Shaping a nanobody against a putative Se/S carrier protein

A glutamate one residue from the end of the target chain pairs its backbone with a loop of the nanobody. It borders a site where helices present leucines and alanines among charged side chains. The target is a putative Se/S carrier protein-like domain-containing protein from Eubacteriales, possibly a single domain of it.

Target sequence: MECLAIYDSGNFAYRVCRIFEKKGLEFEVIATPCKISEAGCGYCLSFPCEYLKSVLAESLACGCPVRAAYKVVEQNRKREYIKIER

Starting nanobody: QLQLVESGGGLVQAGGSLRLSCTASGRAYAMGWFRQGPGKEREFVALIDFETGKTYYADSVKGRFTISRDNAKNTLYLQMNSLKSEDTAVYYCAALLVSDDGSSYYIYWGKGTRVTVSS

Here is the predicted structure of the unmutated complex.
Amino acid sequence: MECLAIYDSGNFAYRVCRIFEKKGLEFEVIATPCKISEAGCGYCLSFPCEYLKSVLAESLACGCPVRAAYKVVEQNRKREYIKIER
Amino acid sequence: QLQLVESGGGLVQAGGSLRLSCTASGRAYAMGWFRQGPGKEREFVALIDFETGKTYYADSVKGRFTISRDNAKNTLYLQMNSLKSEDTAVYYCAALLVSDDGSSYYIYWGKGTRVTVSS
């Protein structure tokens, strides 16, 4: 249900988040989980996975291409991250 | 899988016009144009979302460039008017595909077509 979009900069995540806020959609910018962070802690966009297509298209259009994306699943009260293949 | 073939690039004088074309071998959710000038990073130019029909433009090209498509020919166009030397770049067609179940996504790129704007 929850998806994460990772960008090259947290500023990109905030920019995309604001685009959807103007459309009446309340996505979140959260600390990138360390388990999936390549360069240490940063910030990523959290959103319902039904918006994946819209997020990818808007990110391209604003010059903020998604570097990586994940689905968030909960198993045994733990958050696990499944990479969306590209 | 998806093949993108650009055409229409060339040498043009400042103030002139060119129309770029991109023929896709299949369907995409969105297609657009990016460009890379000498010594610069690739930058966004224009995009059209095929599901909504919404068009997007970089501020630097608004009012001068128009993105459109011909569904019958499966072809994407970029009409470039009032060209400036700053528009000199290799222009790339791009296509965004997302699998039906959202388990994968792909951004396909063409090989590019060169546009040179002389003063």
């Amino acid at each position: 249900m929850e998806c994460l979009a990772i960008y090259d900069s947290g500023n990109f995540a905030y920019r995309v988040c604001r685009i959807f806020e103007k459309k009446g959609l309340e996505f979140e910018v959260i600390a990138t989980p360390c388990k999936i962070s390549e360069a240490g802690c940063g910030y990523c966009l959290s959103f319902p996975c039904e918006y994946l297509k819209s997020v990818l298209a808007e990110s391209l259009a604003c010059g903020c291409p998604v570097r990586a994306a994940y689905k968030v699943v909960e198993q045994n009260r733990k958050r696990e991250y499944i990479k969306i293949e590209r | 899988q998806l093949q993108l073939v650009e055409s229409g690039g060339g040498l043009v004088q400042a103030g002139g016009s060119l129309r770029l074309s991109c023929t896709a071998s299949g369907r995409a959710y969105a297609m657009g144009w990016f460009r890379q000038g000498p010594g610069k990073e690739r930058e966004f130019v224009a995009l059209i979302d095929f599901e909504t029909g919404k068009t997007y433009y970089a501020d630097s090209v608004k009012g001068r460039f128009t993105i459109s498509r011909d569904n019958a020919k499966n072809t994407l166009y970029l009409q470039m008017n009032s060209l400036k030397s700053e528009d000199t770049a290799v222009y790339y067609c791009a296509a965004l595909l997302v699998s039906d179940d959202g388990s994968s996504y792909y951004i396909y790129w063409g090989k590019g077509t060169r546009v040179t704007v002389s003063s």

Every structure and binding change here is computed, and none is measured in the laboratory.

Initially, the nanobody's Phe34, Phe44, Leu47 and Tyr56 lie along the target helix from Ala57 to Ala61. Its third binding loop, CDR3, uses Ser103 and Tyr105 to pair with that target glutamate, Glu85. Each candidate makes mutations in the template, the best nanobody so far.

What does L47W do in the nanobody's framework?

Prediction: Computed binding goes down sharply. Leucine rests against the target's Ala57, while the tryptophan candidate cannot be placed reliably. The large ring may simply not fit.

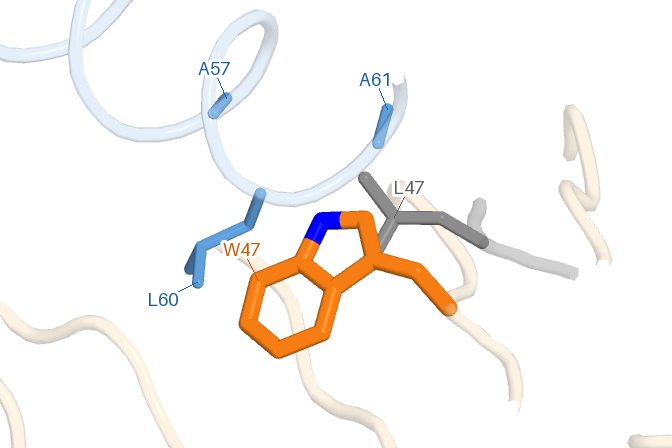
L47W near target Ala57, Leu60 and Ala61, with the old side chain gray, the new one orange and target residues blue. Each close-up shows one of several predicted models, with close polar atoms joined by dashes; the text counts only contacts that most of the models share.

What about G102L with Y105W, both in CDR3?

Prediction: Predicted binding is greatly improved, and this becomes the template. Where glycine only grazes the target, leucine reaches its Cys49 and Leu52 and makes a backbone hydrogen bond to its Lys71. Tryptophan keeps tyrosine's contacts with target Leu56, Ile84, Glu85 and Arg86 and adds Val66. Both probably bury more nonpolar surface, though their contributions cannot be separated.

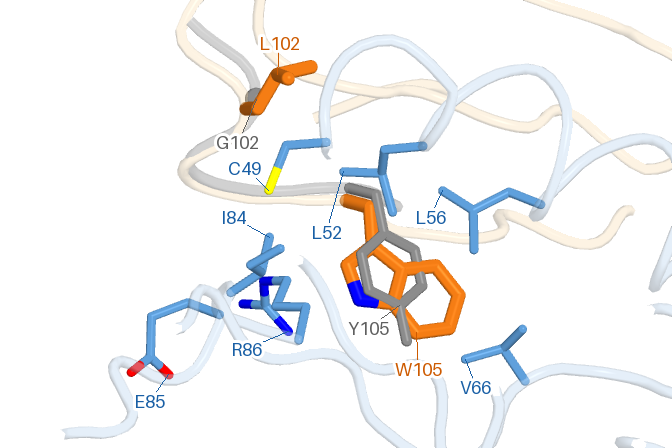
G102L and Y105W among target Cys49, Leu52, Leu56, Val66 and Ile84.

How do two phenylalanines, Y56F and D101F, fare?

Prediction: This is a far poorer predicted binder. Without its hydroxyl, ring 56 still touches target Glu58 and Ala61 but cannot hydrogen-bond to the glutamate. Nanobody residues 101 and 102 also lose their backbone bonds to target Lys71. Either loss could matter.

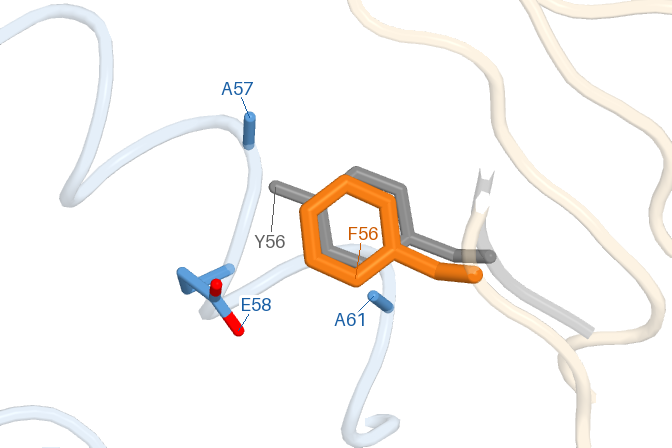
Y56F beside target Ala57, Glu58 and Ala61.

What follows from Y29H, in the first binding loop, with L102F and S103G?

Prediction: Predicted binding is greatly reduced. Histidine gains a hydrogen bond to target Lys53, while phenylalanine stays against target Cys49 and Leu52 but loses the bond to Lys71. Glycine preserves the backbone pairing, although its flexibility may loosen the loop.

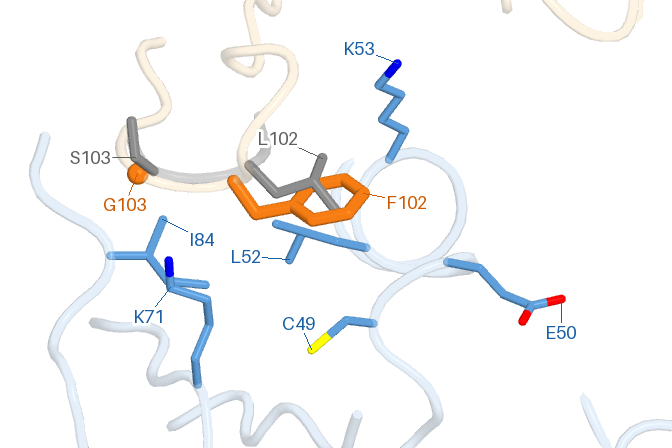
L102F and S103G near target Cys49, Leu52, Lys71 and Ile84.

What happens with W105K alone?

Prediction: The mutation is predicted to be very harmful. Lysine keeps the backbone pairing with target Glu85 but abandons Leu56, Val66 and Ile84, and the loop's bonds to target Lys71 disappear. A slender, charged side chain seems a poor cover for this hydrophobic patch.

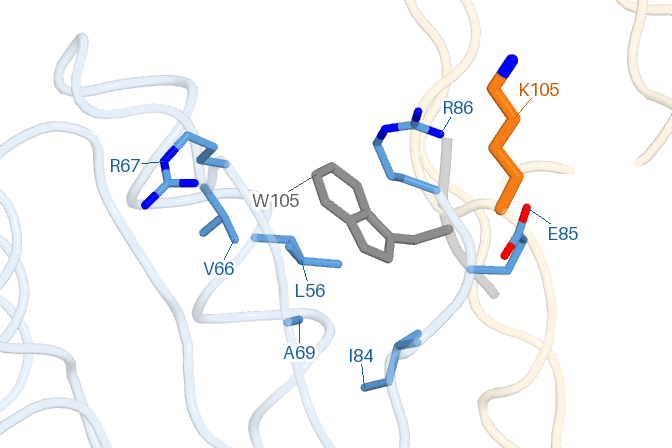
W105K facing target Leu56, Val66, Ile84 and Glu85.

And if tryptophan moves over one place, through S104W and W105N?

Prediction: Computed binding drops steeply. No dependable arrangement of the complex emerges, so the new contacts are unknown. Presumably a ring at 104, where serine touches target Glu85, cannot replace the one lost at 105.

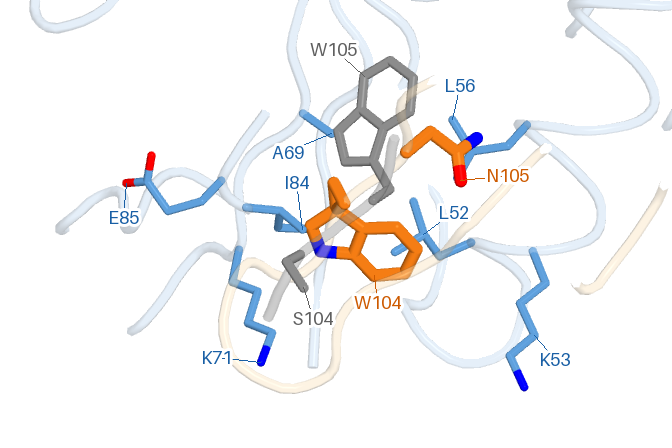
S104W and W105N, laid onto the template's pose, near target Leu56, Ile84 and Glu85.

How does CDR3 respond to D101Q with L102W?

Prediction: Predicted binding is reduced. Tryptophan spreads across target Cys49, Glu50, Leu52 and Lys71, yet both mutated positions lose their backbone bonds to that lysine. Wider contact apparently does not make up for them.

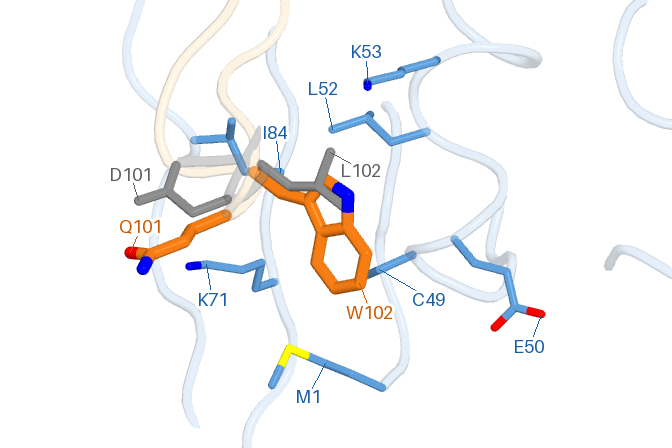
D101Q and L102W near target Cys49, Glu50, Leu52 and Lys71.

What does Y106N do, further along the loop?

Prediction: Computed binding goes up, and the mutation joins the template. Tyrosine leans on target Arg86, whereas asparagine hardly reaches it, and the nanobody's Ser104 stops touching target Glu85. These lost contacts do not explain the gain.

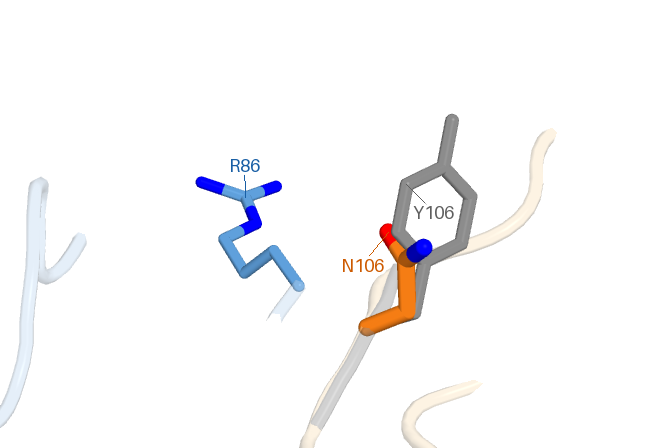
Y106N beside target Arg86.

What comes of S103F?

Prediction: It is a poorer predicted binder. The backbone still pairs with target Glu85, and the ring adds contact with target Lys71. A bulky nonpolar group may be an awkward neighbor for that charged side chain.

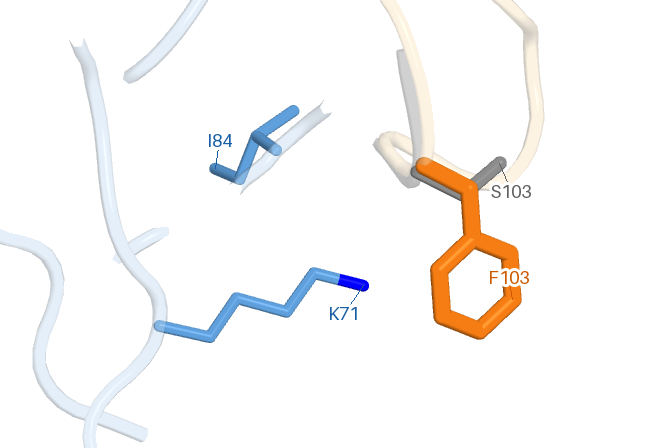
S103F near target Lys71 and Ile84.

How do L47Q, Y56W and L102W behave together?

Prediction: Computed binding goes down. Glutamine trades packing on target Ala57 for a hydrogen bond to its backbone, and Trp56 retains the tyrosine's contacts. The nanobody's Trp102 adds target Glu50, but the backbone bonds from 101 and 102 to target Lys71 vanish again, a plausible cause.

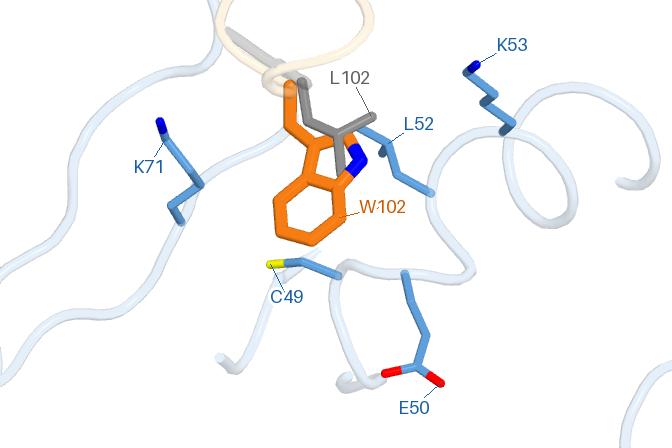
L102W among target Cys49, Glu50, Leu52, Lys53 and Lys71.

What about L96T, L102Y and W105H, spread along CDR3?

Prediction: The set is predicted to be strongly harmful. In the template these positions cover target Leu52, Leu56, Ala57 and Val66, among others, but the candidate finds no trustworthy placement. All three replacements are more polar, which probably suits that surface badly.

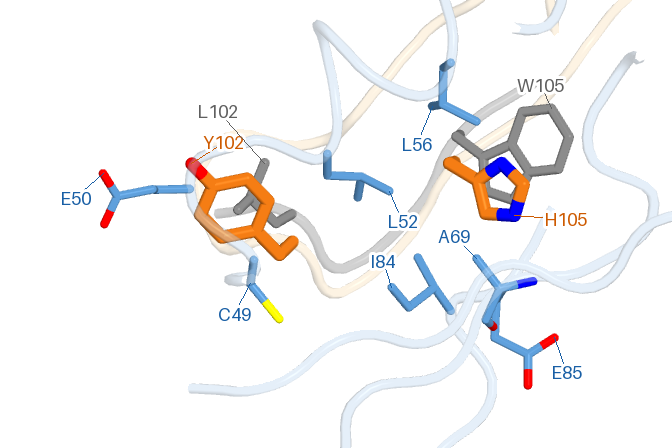
L102Y and W105H with target Cys49, Leu52, Leu56 and Ile84.

Does the positive charge of N106R matter?

Prediction: Predicted binding is essentially unchanged, so the template keeps asparagine. Asparagine only brushes target Arg86, and arginine makes no lasting contact, perhaps pointing into solvent.

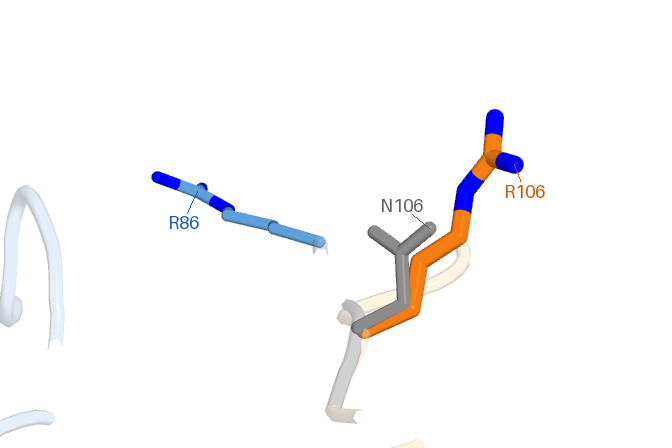
N106R beside target Arg86.

What if T55L accompanies two reversals, L102G and W105Y?

Prediction: The combination is predicted to be harmful. Position 55 stays clear of the target either way. The reversals give up packing on target Cys49, Leu52 and Val66 and a bond to Lys71, making them the likelier cause.

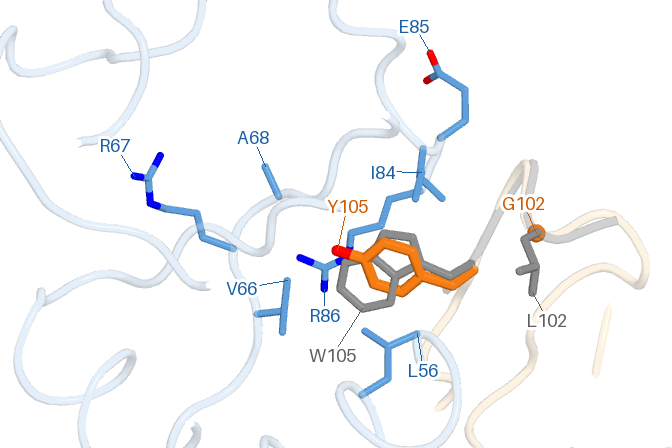
W105Y and L102G with target Leu56, Val66, Ile84 and Arg86.

Does the negative charge of S103D matter?

Prediction: It is predicted to be harmless, with no real gain, and serine stays. Aspartate keeps the backbone pairing and adds a salt bridge to target Lys71. Exposed salt bridges often barely repay the cost of shedding water, which may apply here.

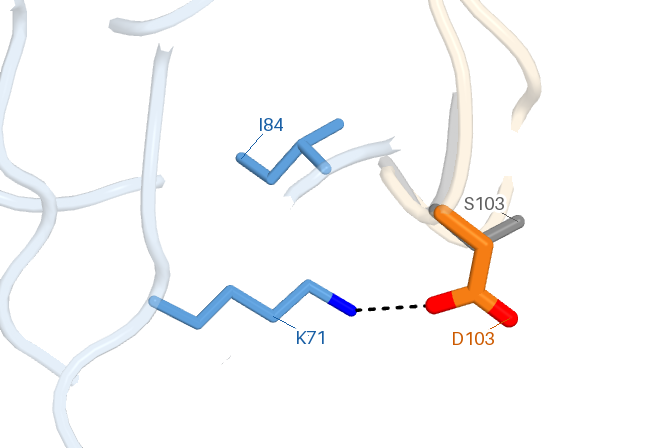
S103D near target Lys71 and Ile84.

What do D49N and T55L, around the second binding loop, do with I107V in CDR3?

Prediction: This is a better predicted binder, and all three enter the template. Asn49 just grazes target Ala57, the nanobody's Leu55 remains out of contact, and the shorter Val107 draws back from target Leu60. Elsewhere, nanobody Val98 gains target Leu56, and Asn106 hydrogen-bonds to target Arg86. However, the salt bridge from Glu51 to target Lys53 goes, as does the packing of Leu47 and Leu102 on target Ala57 and Cys49, respectively. The interface seems to resettle, and no single mutation can claim the gain.

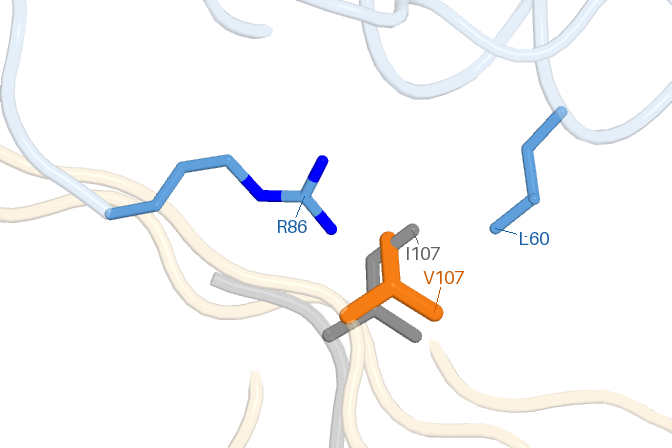
I107V near target Leu60 and Arg86.

How do Y29F and S103T fare?

Prediction: Computed binding holds about level, and the template stands. Phenylalanine keeps target Lys53 and adds Leu56, while threonine preserves the backbone pairing. The nanobody's Glu51 regains its salt bridge to target Lys53 as its Asp100 loses one, so gains and losses may cancel.

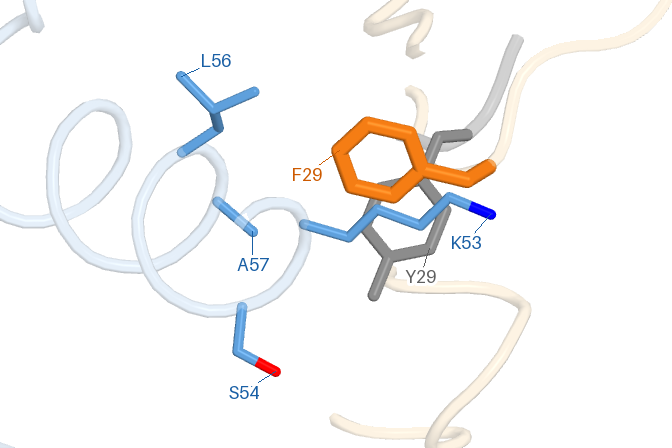
Y29F near target Lys53, Ser54, Leu56 and Ala57.

The best design overall carries D49N, T55L, G102L, Y105W, Y106N and I107V. It is a far better predicted binder than the start, with a confidently modelled interface.

Final nanobody: QLQLVESGGGLVQAGGSLRLSCTASGRAYAMGWFRQGPGKEREFVALINFETGKLYYADSVKGRFTISRDNAKNTLYLQMNSLKSEDTAVYYCAALLVSDDLSSWNVYWGKGTRVTVSS

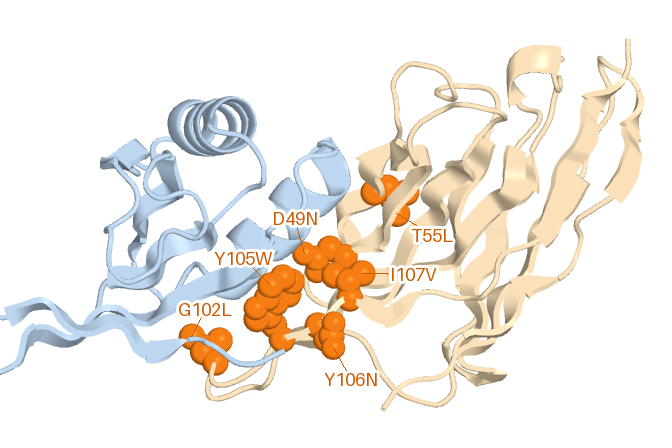
The whole final complex, with the target pale blue, the nanobody pale orange and side chains that differ from the start as orange spheres.

What, then, does this target want? The predictions favor a CDR3 that combines hydrophobic cover with backbone hydrogen bonds. Tryptophan at 105 spans target Leu56, Val66 and Ile84 while pairing with Glu85, and leucine at 102 meets target Leu52 while its backbone bonds to Lys71. Position 103 pairs through its backbone and accepts small polar side chains. At 106, asparagine is favored over tyrosine, and arginine does about as well as asparagine.

Along the helix, the favored design keeps nonpolar Phe34, Phe44 and Leu96 against the target, with its Lys54 and Tyr56 as polar partners for target Glu58. The predictions argue against tryptophan at nanobody position 47, phenylalanine at 103 and smaller polar or charged residues at 105. They also discourage aromatic rings at 102, although those appear only alongside other mutations.